Interviewer: A glutamate stands out in this site, on a loop just past a helix, between a glycine and a lysine. It belongs to our target, a lineage-specific thermal regulator protein from Planctomycetota, possibly just one domain of it.

The target sequence: MSGFDADLWRGSLEMMVLSALADGPKYGYLIQARLKESSGEKLSLQAGTLYPILHRLEASKLVKARWDEGTGRRRKWYELTAAGRKQLTHQVREWHSFVECIRGVLGSAFEPGMNPA

The starting antibody Fv: VH: EVQLQESGPSLVKPSQTLSLTCSVTGDSRTLYDLSWIRKFPGNKLEYMGYIHKSGNTNYHPSLKSRISITRDTSKNQYYLQLNSVTTEDTATYYCASLWKGVWGAGTTVTVSS VL: DIVLTQSPATLSVTPGDSVSLSCRASQSVNELLHWYQQKSHESPRLLIKYADELESGIPSRFSGSGSGTDFTLSINSVETEDFGMYFCQQLESTPYTFGGGTKLEIK

Co-folded model of the target and the binder:
């Protein structure tokens, strides 16, 4: 976990992993790569963090896994289920509402306190 | 597919600013970073920096004091500025999406009086 | 900075030979390593992404292997269009870095 305070990340990690799968199936290294790429290196999710999340998402039927041997090595691909895609949409909407709520509470402090990255 | 094409002057005088444009065509929806890379006459490649979709930039530490990477999303164009050039900045300049492994054709810039 | 060291610097072969090119990283880059081919006066062409994934449209005689610090690009039965420079490139951390290259040339 680098780039942001861990408490800010924790509530969003499952949504971010689901989002990394939105455009198609990926194995774990591709999920990590997508998150680094899409966050501009701010989200470097270690295997010890990622795979427990994937396990929970699979247990909750939000992702499914399949084995693929397309490169001569057997790898486990993850893919959003219909339920996973619905959950992603829901979590994104909830996040938008949460941000607007916090913006209202913080008022002018929200703008000056949000420094450029 | 995404396509990249560099444009700009082929000759720049020492102490001037090198300005290049990268034009992006095709499907850029998954283009998160646009990087600038240069290849020196000895075939050494150097990452110069990137601009992320968020607007954040990352610059190679050796160039940080004189480089600027910007973009115009309405034109789908990206810009490199390198200030105070010397003959050591003579190179072929590329824009690229390094995560996708897609490169422009490159443009050769000579810094000479 | 992560240093990528390629060996050999030059490889002289006859068409039909099989070859292996090495890229060694000064610290782990996990699987975040790409291989490129660059011929004279051309832009780099992606061959292998993420250490071992063959890019679409690249002939199957190309393959990649390795993880962490040691990586190999293999070409089975080199063809005349394969001569040129080969580079590795890491995406583990900025500044992103490139290997010094291996020149594959006709013997």
């Amino acid at each position: 976990m680098s780039g942001f305070d861990a408490d800010l990340w924790r509530g969003s990690l499952e949504m971010m992993v689901l989002s990394a799968l939105a455009d198609g199936p990926k194995y774990g290294y591709l999920i990590q790569a997508r998150l680094k790429e899409s966050s501009g290196e701010k989200l470097s999710l270690q295997a010890g963090t990622l795979y427990p999340i994937l396990h929970r998402l699979e247990a909750s039927k939000l992702v499914k896994a399949r084995w693929d041997e397309g490169t001569g090595r057997r790898r486990k691909w993850y893919e959003l289920t219909a339920a996973g895609r619905k959950q992603l949409t829901h979590q994104v909407r909830e996040w938008h509402s949460f941000v607007e709520c916090i913006r209202g509470v913080l008022g002018s402090a929200f703008e000056p306190g949000m420094n450029p990255a | 597919e995404v396509q990249l094409q560099e444009s700009g002057p082929s000759l720049v005088k020492p102490s001037q600013t090198l300005s290049l444009t990268c034009s992006v065509t095709g499907d850029s929806r998954t283009l998160y970073d646009l990087s600038w890379i240069r290849k020196f006459p000895g075939n050494k490649l150097e990452y110069m920096g990137y601009i992320h979709k968020s607007g954040n930039t990352n610059y190679h530490p050796s160039l940080k004091s004189r480089i600027s990477i910007t973009r115009d999303t309405s034109k789908n164009q990206y810009y490199l500025q390198l200030n105070s050039v010397t003959t050591e900045d003579t190179a072929t300049y590329y824009c690229a999406s390094l995560w996708k492994g897609v490169w422009g054709a490159g443009t050769t810039v000579t810094v000479s009086s | 900075d992560i240093v990528l060291t390629q060996s050999p610097a030059t490889l002289s072969v006859t068409p039909g030979d099989s070859v292996s090119l090495s890229c060694r990283a000064s610290q782990s880059v996990n699987e975040l390593l790409h291989w490129y081919q660059q011929k004279s006066h051309e832009s780099p062409r992606l061959l292998i992404k993420y250490a071992d994934e063959l890019e679409s449209g690249i002939p199957s005689r190309f393959s990649g292997s390795g993880s962490g610090t040691d990586f190999t690009l293999s070409i089975n039965s080199v063809e005349t269009e394969d001569f040129g420079m080969y580079f590795c490139q890491q995406l583990e951390s900025t500044p992103y870095t490139f290997g010094g290259g291996t020149k594959l040339e006709i013997k």

Designer: That is Glu41, numbering sequentially along each chain. Antibody residues carry HC or LC, for heavy or light chain; unlabelled ones are the target's. All structures and binding changes here are computed, with nothing measured.

Interviewer: The starting design is the current lead. Is a mutant with valine in place of HC Tyr32 a stronger binder?

Designer: No, it is predicted to be far weaker. In CDR-H1, the tyrosine lies against Arg34, Glu37 and Ser38 on the target helix. With valine, no reliable binding arrangement emerges. A short, branched side chain probably cannot cover that surface.

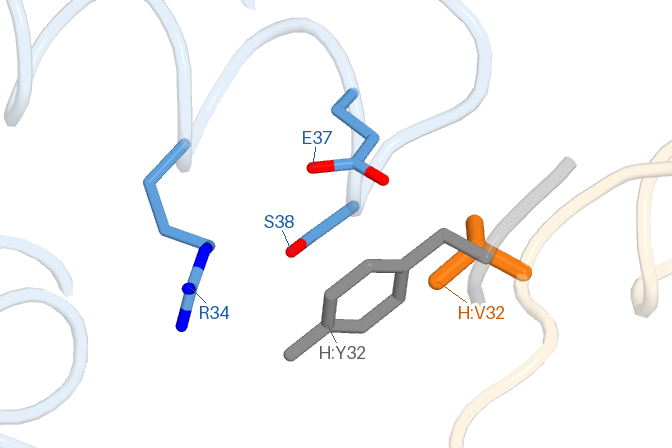
Valine in place of HC Tyr32 near Arg34, Glu37 and Ser38, with the old side chain gray, the new one orange and target residues blue. Throughout, dashed lines are the polar contacts of just the one model drawn; the text goes by what most predictions agree on, which may be fewer bonds.

Interviewer: Are histidine in place of HC Thr30 and glutamine in place of HC Trp99 likely to harm binding?

Designer: Yes, they are predicted to be very harmful. The threonine only grazes Glu37, while the CDR-H3 tryptophan covers Ala33, Lys36 and Glu37. The mutant's placement is uncertain. I suspect the lost ring, but the edits come together.

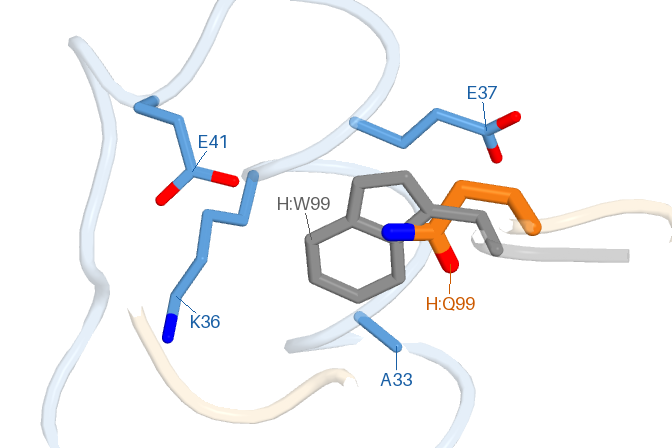
Glutamine in place of HC Trp99, with Ala33, Lys36, Glu37 and Glu41.

Interviewer: Does leucine in place of HC Tyr32 outperform the current lead?

Designer: No, it underperforms badly in the prediction. Leucine is longer than valine, yet again the complex cannot be placed reliably. Hydrophobicity alone seems a poor substitute for the flat ring against the helix.

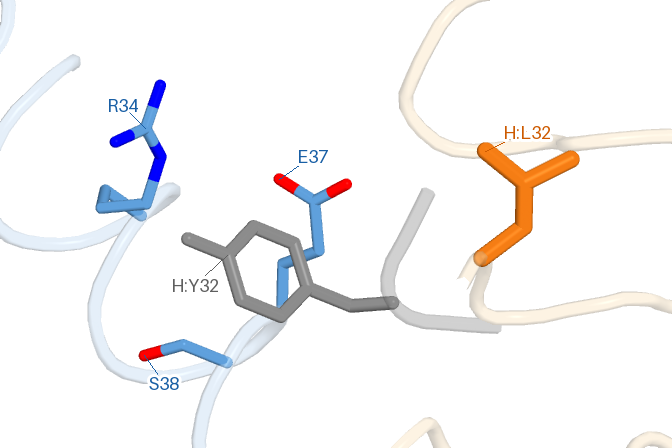
Leucine in place of HC Tyr32, laid onto the earlier design's pose beside Arg34, Glu37 and Ser38.

Interviewer: Do asparagine in place of HC Tyr32 and histidine in place of HC Trp99 make a stronger binder?

Designer: No, a much weaker one is predicted. Both aromatics flanking Glu37 become smaller and more polar, and no trustworthy complex results. Either loss could be responsible.

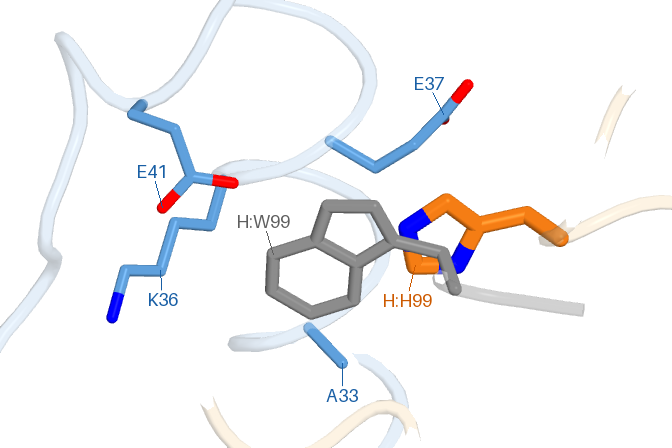
Histidine in place of HC Trp99, with Ala33, Lys36, Glu37 and Glu41.

Interviewer: Is tyrosine in place of HC Asp33 likely to be harmful?

Designer: No, likely beneficial. The aspartate has no lasting target contact. Tyrosine reaches Glu37, Gly40 and Glu41, hydrogen bonding to the backbone and side chain of Glu41. HC Trp99 gains Glu41 but loses Ala33, and some other contacts slip. Filling this space while removing a negative charge near two glutamates plausibly explains the gain. This becomes the current lead.

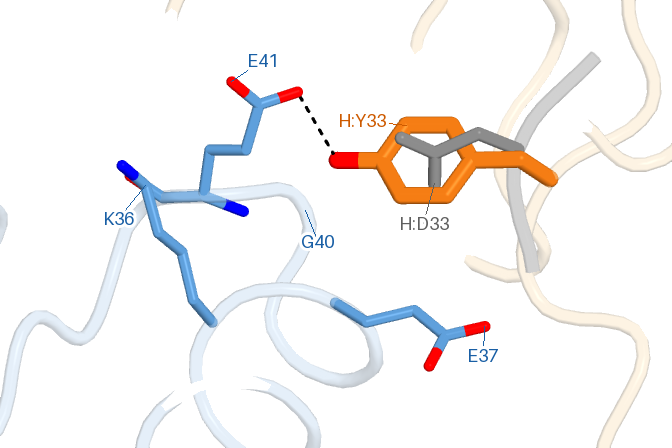
Tyrosine in place of HC Asp33, with Lys36, Glu37, Gly40 and Glu41.

Interviewer: Do glutamate in place of HC Tyr32 and isoleucine in place of LC Leu32 outperform the current lead?

Designer: No, they are predicted to underperform severely. The tyrosine meets the helix and the CDR-L1 leucine touches Lys36, but the mutant has no dependable placement. An acid near Glu37 may be repelled, though isoleucine's share is unknown.

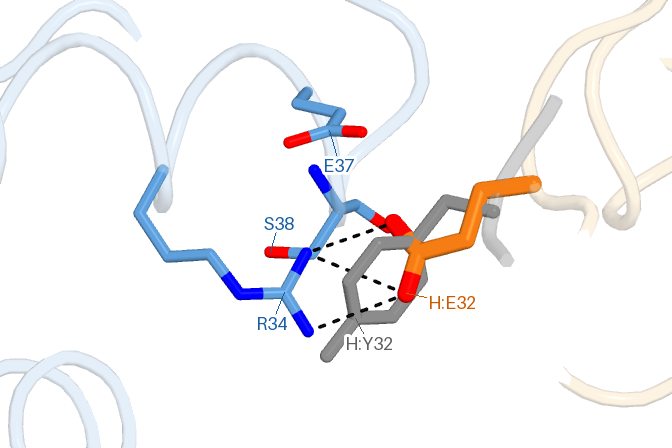
Glutamate in place of HC Tyr32, beside Arg34, Glu37 and Ser38.

Interviewer: Does arginine in place of LC Glu31 give a stronger binder?

Designer: Yes, far stronger by prediction. The CDR-L1 glutamate rests against Tyr29. Arginine keeps that contact and adds a hydrogen bond to Tyr27. Its long chain and hydrogen-donating tip seem to suit these tyrosines enough to outweigh the nearby positive charge of Arg75. It is now the current lead.

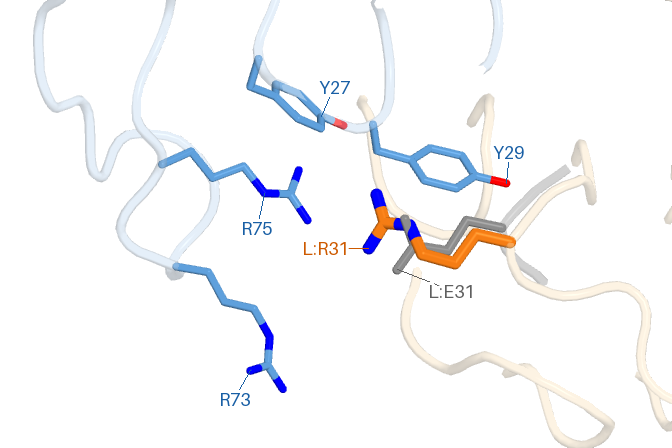
Arginine in place of LC Glu31, with Tyr27, Tyr29, Arg73 and Arg75.

Interviewer: Are phenylalanine in place of HC Tyr33 and lysine in place of LC Glu53 likely to hurt?

Designer: No, likely neutral, so the current lead stays. Phenylalanine keeps the ring contacts without the hydrogen bonds, while HC Tyr50 picks one up to Glu41. In CDR-L2, lysine trades a Tyr27 hydrogen bond and an Arg75 salt bridge for contact with Tyr27, Leu30 and Trp77. The effects may offset each other.

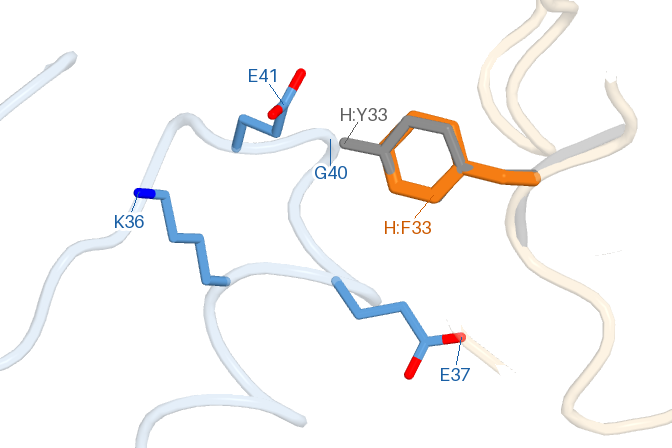
Phenylalanine in place of HC Tyr33, with Lys36, Glu37, Gly40 and Glu41.

Interviewer: Do aspartate in place of HC Tyr32 and glutamate in place of HC His52 beat the current lead?

Designer: No, they fall far behind in the model, with no convincing complex. Besides removing the ring, they replace a CDR-H2 histidine that hydrogen bonds to the backbone of Glu37, Ser38 and Gly40. Carboxylates cannot donate such bonds and may repel Glu37, but the blame cannot be divided.

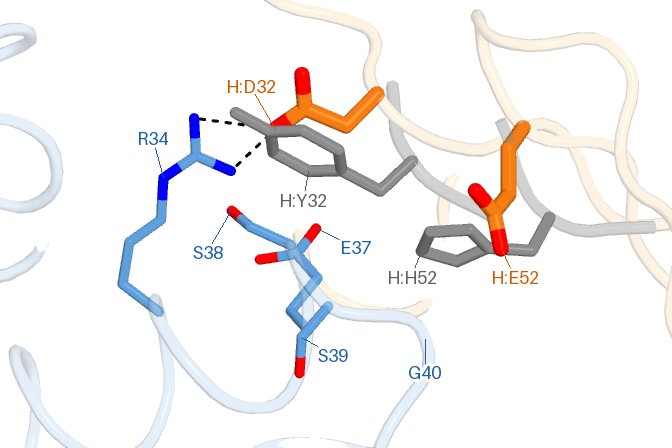
Aspartate in place of HC Tyr32 and glutamate in place of HC His52, with Arg34, Glu37, Ser38, Ser39 and Gly40.

Interviewer: Is the mutant with tyrosine in place of HC Trp99 and glutamine in place of LC Asp52 stronger?

Designer: No, it is a weaker predicted binder. Tyrosine keeps Glu37 but loses Lys36, and hydrogen bonds to Glu41 while HC Tyr33 loses a bond there. Glutamine exchanges the Arg75 salt bridge for a hydrogen bond to Arg73. Reduced coverage or the lost charge pair could explain it.

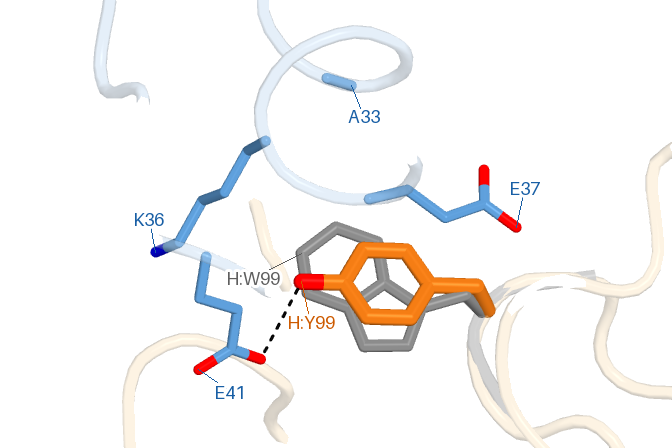
Tyrosine in place of HC Trp99, with Ala33, Lys36, Glu37 and Glu41.

Interviewer: Is asparagine in place of HC Thr30 likely to be harmful?

Designer: No, likely neutral. Contact with Arg34 gives way to a hydrogen bond with Asp23, and HC Lys100 pairs with Glu37. It looks like an even trade, and the threonine stays.

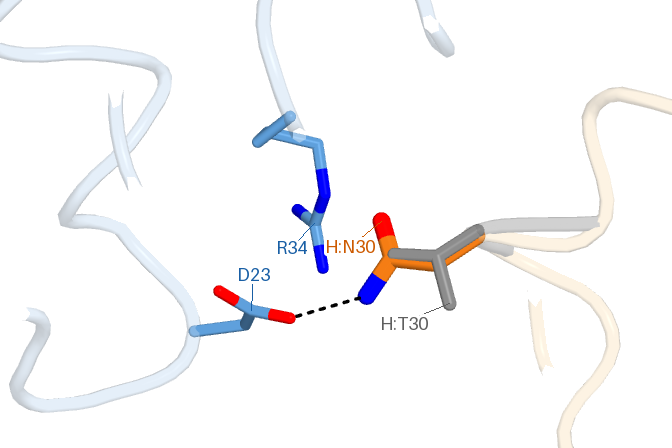
Asparagine in place of HC Thr30, near Asp23 and Arg34.

Interviewer: Does serine in place of HC Asn56 outperform the current lead?

Designer: No, predicted performance is on par. This CDR-H2 asparagine only brushes Lys42, and serine makes no persistent contact, so little seems to be at stake.

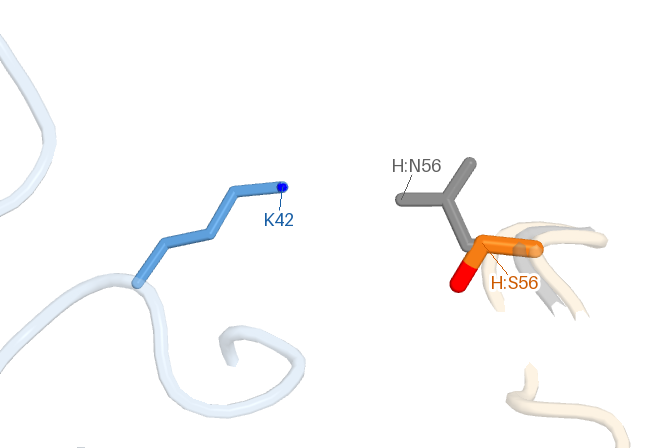
Serine in place of HC Asn56, near Lys42.

Interviewer: Does lysine in place of LC Tyr96 make a stronger binder?

Designer: No, it is expected to bind about as well. In CDR-L3, a hydrogen bond to Glu41 becomes a salt bridge. A few contacts appear elsewhere, but LC Glu53 loses its pairing with Arg75. The complementary charge brings no clear net gain and is not kept.

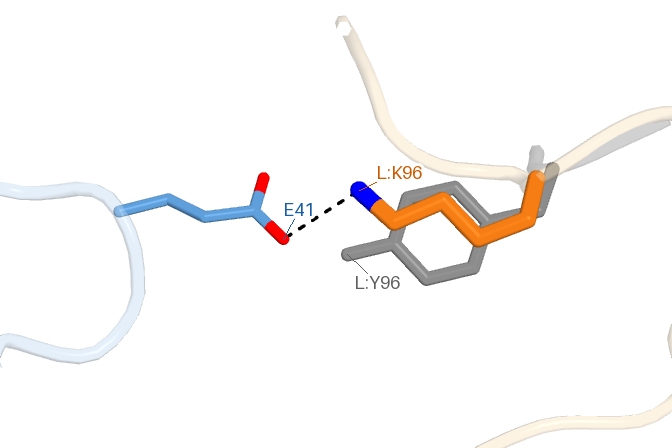
Lysine in place of LC Tyr96, beside Glu41.

Interviewer: Are leucine in place of HC Tyr32 and glutamate in place of LC Asn30 likely to harm binding?

Designer: Yes, likely harmful. In this background leucine does keep the contacts with Glu37 and Ser38. The CDR-L1 glutamate hydrogen bonds to Tyr29, where asparagine had no stable contact, while LC Tyr50 loses Tyr29. The contacts do not clearly explain the drop, though leucine's earlier result makes it the suspect.

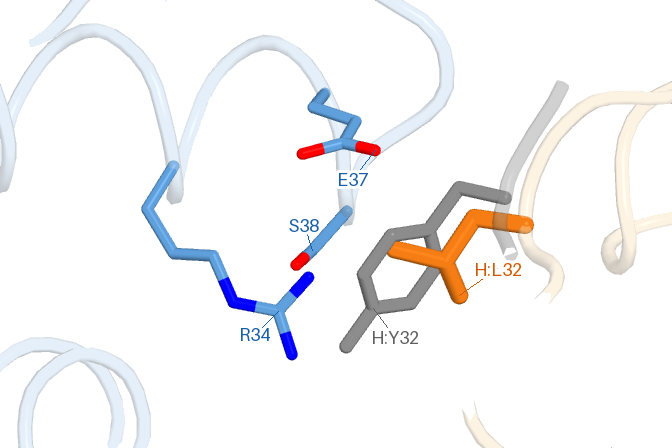
Leucine in place of HC Tyr32, beside Arg34, Glu37 and Ser38.

Interviewer: Does valine in place of LC Arg31 outperform the current lead?

Designer: No, it is predicted to do far worse. Valine still touches Tyr29 but cannot hydrogen bond to Tyr27. LC Tyr50 loses Tyr29, and HC Tyr33 and HC His52 each lose a hydrogen bond. Glutamate touched Tyr29 too, so arginine's reach and polar tip probably make the difference.

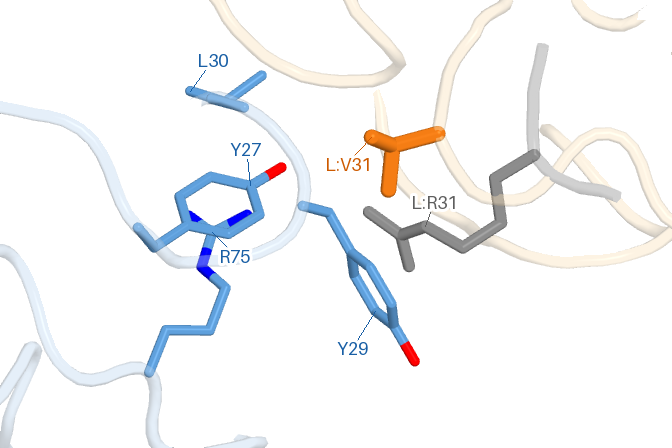
Valine in place of LC Arg31, with Tyr27, Tyr29, Leu30 and Arg75.

Interviewer: Is the mutant with serine in place of HC Tyr33 a stronger binder?

Designer: No, it is modelled as weaker. Serine loses the contacts with Glu37, Gly40 and Glu41, and HC Trp99 shifts from Glu41 back to Ala33. Serine is uncharged, so the ring itself appears to matter, beyond removal of the original acid.

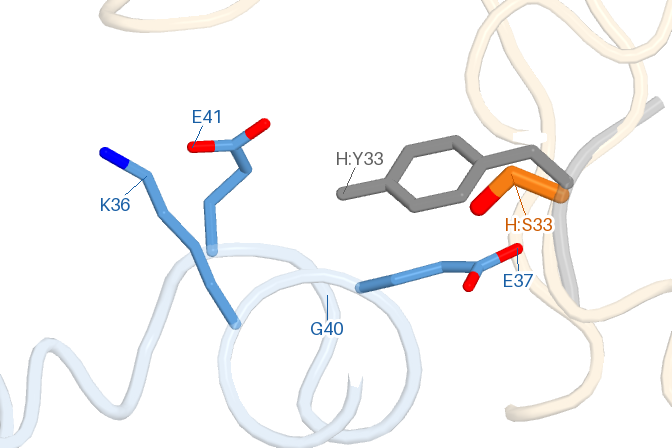
Serine in place of HC Tyr33, with Lys36, Glu37, Gly40 and Glu41.

Interviewer: Is alanine in place of LC Glu53 likely to be harmful?

Designer: No, likely neutral. The Tyr27 hydrogen bond and Arg75 salt bridge vanish, leaving a faint touch on Tyr27. They seem dispensable, perhaps because water competes for such polar groups. The current lead is unchanged.

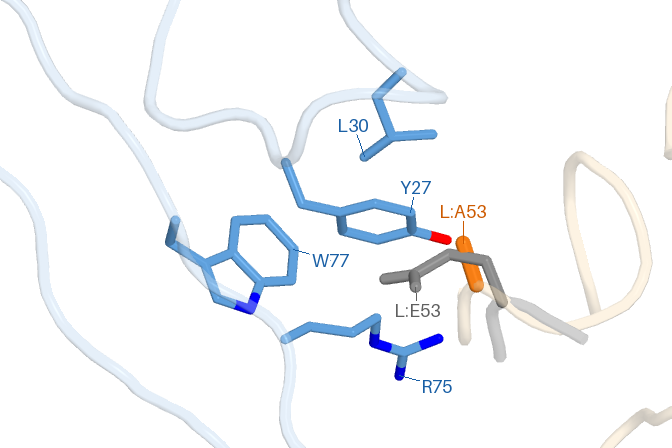
Alanine in place of LC Glu53, with Tyr27, Leu30, Arg75 and Trp77.

Interviewer: Do glutamate in place of LC Asn30 and arginine in place of LC Tyr96 outperform the current lead?

Designer: Yes, they outperform it in the prediction, and both are kept. Arginine replaces the hydrogen bond to Glu41 with a salt bridge, glutamate just skims Tyr29, and LC Asp52 gains contact with Arg73. Arginine's forked tip may suit the carboxylate better than lysine's amine, but neither edit appears alone, so credit stays shared.

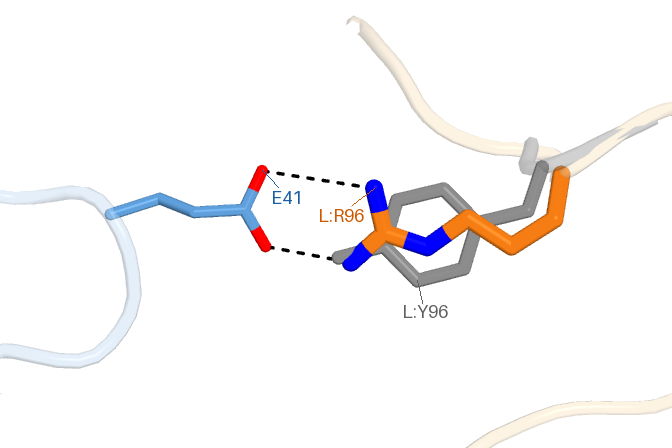
Arginine in place of LC Tyr96, beside Glu41.

Interviewer: Which design is best overall?

Designer: That last mutant, carrying HC Tyr33, LC Glu30, LC Arg31 and LC Arg96. Its interface is confidently modelled, and its predicted binding is far better than the starting design's.

Its sequence: VH: EVQLQESGPSLVKPSQTLSLTCSVTGDSRTLYYLSWIRKFPGNKLEYMGYIHKSGNTNYHPSLKSRISITRDTSKNQYYLQLNSVTTEDTATYYCASLWKGVWGAGTTVTVSS VL: DIVLTQSPATLSVTPGDSVSLSCRASQSVERLLHWYQQKSHESPRLLIKYADELESGIPSRFSGSGSGTDFTLSINSVETEDFGMYFCQQLESTPRTFGGGTKLEIK

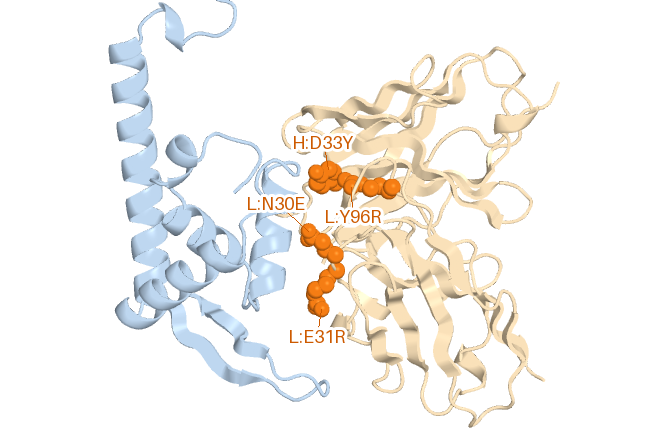
The whole final complex, with the target pale blue, the binder pale orange and side chains that differ from the start as orange spheres.

Interviewer: What does this target want from a binder?

Designer: The predictions favor aromatic rings along the helix and following loop: HC Tyr32 against Arg34, Glu37 and Ser38, HC Tyr33 over Gly40 and Glu41, and HC Trp99 across Lys36, Glu37 and Glu41. They also favor LC Arg31 beside Tyr27 and Tyr29, although its hydrogen bond moves to the Tyr29 backbone in the final model.

With less certainty, they support a hydrogen donor at HC His52, an acid at LC Asp52 facing Arg73 and Arg75, and LC Arg96 at Glu41 together with LC Glu30. HC Thr30, HC Asn56 and LC Glu53 tolerate the single edits tried. Avoid shrinking the key aromatics or LC Arg31, placing acids near Glu37 and Glu41, and assuming that every salt bridge improves predicted binding.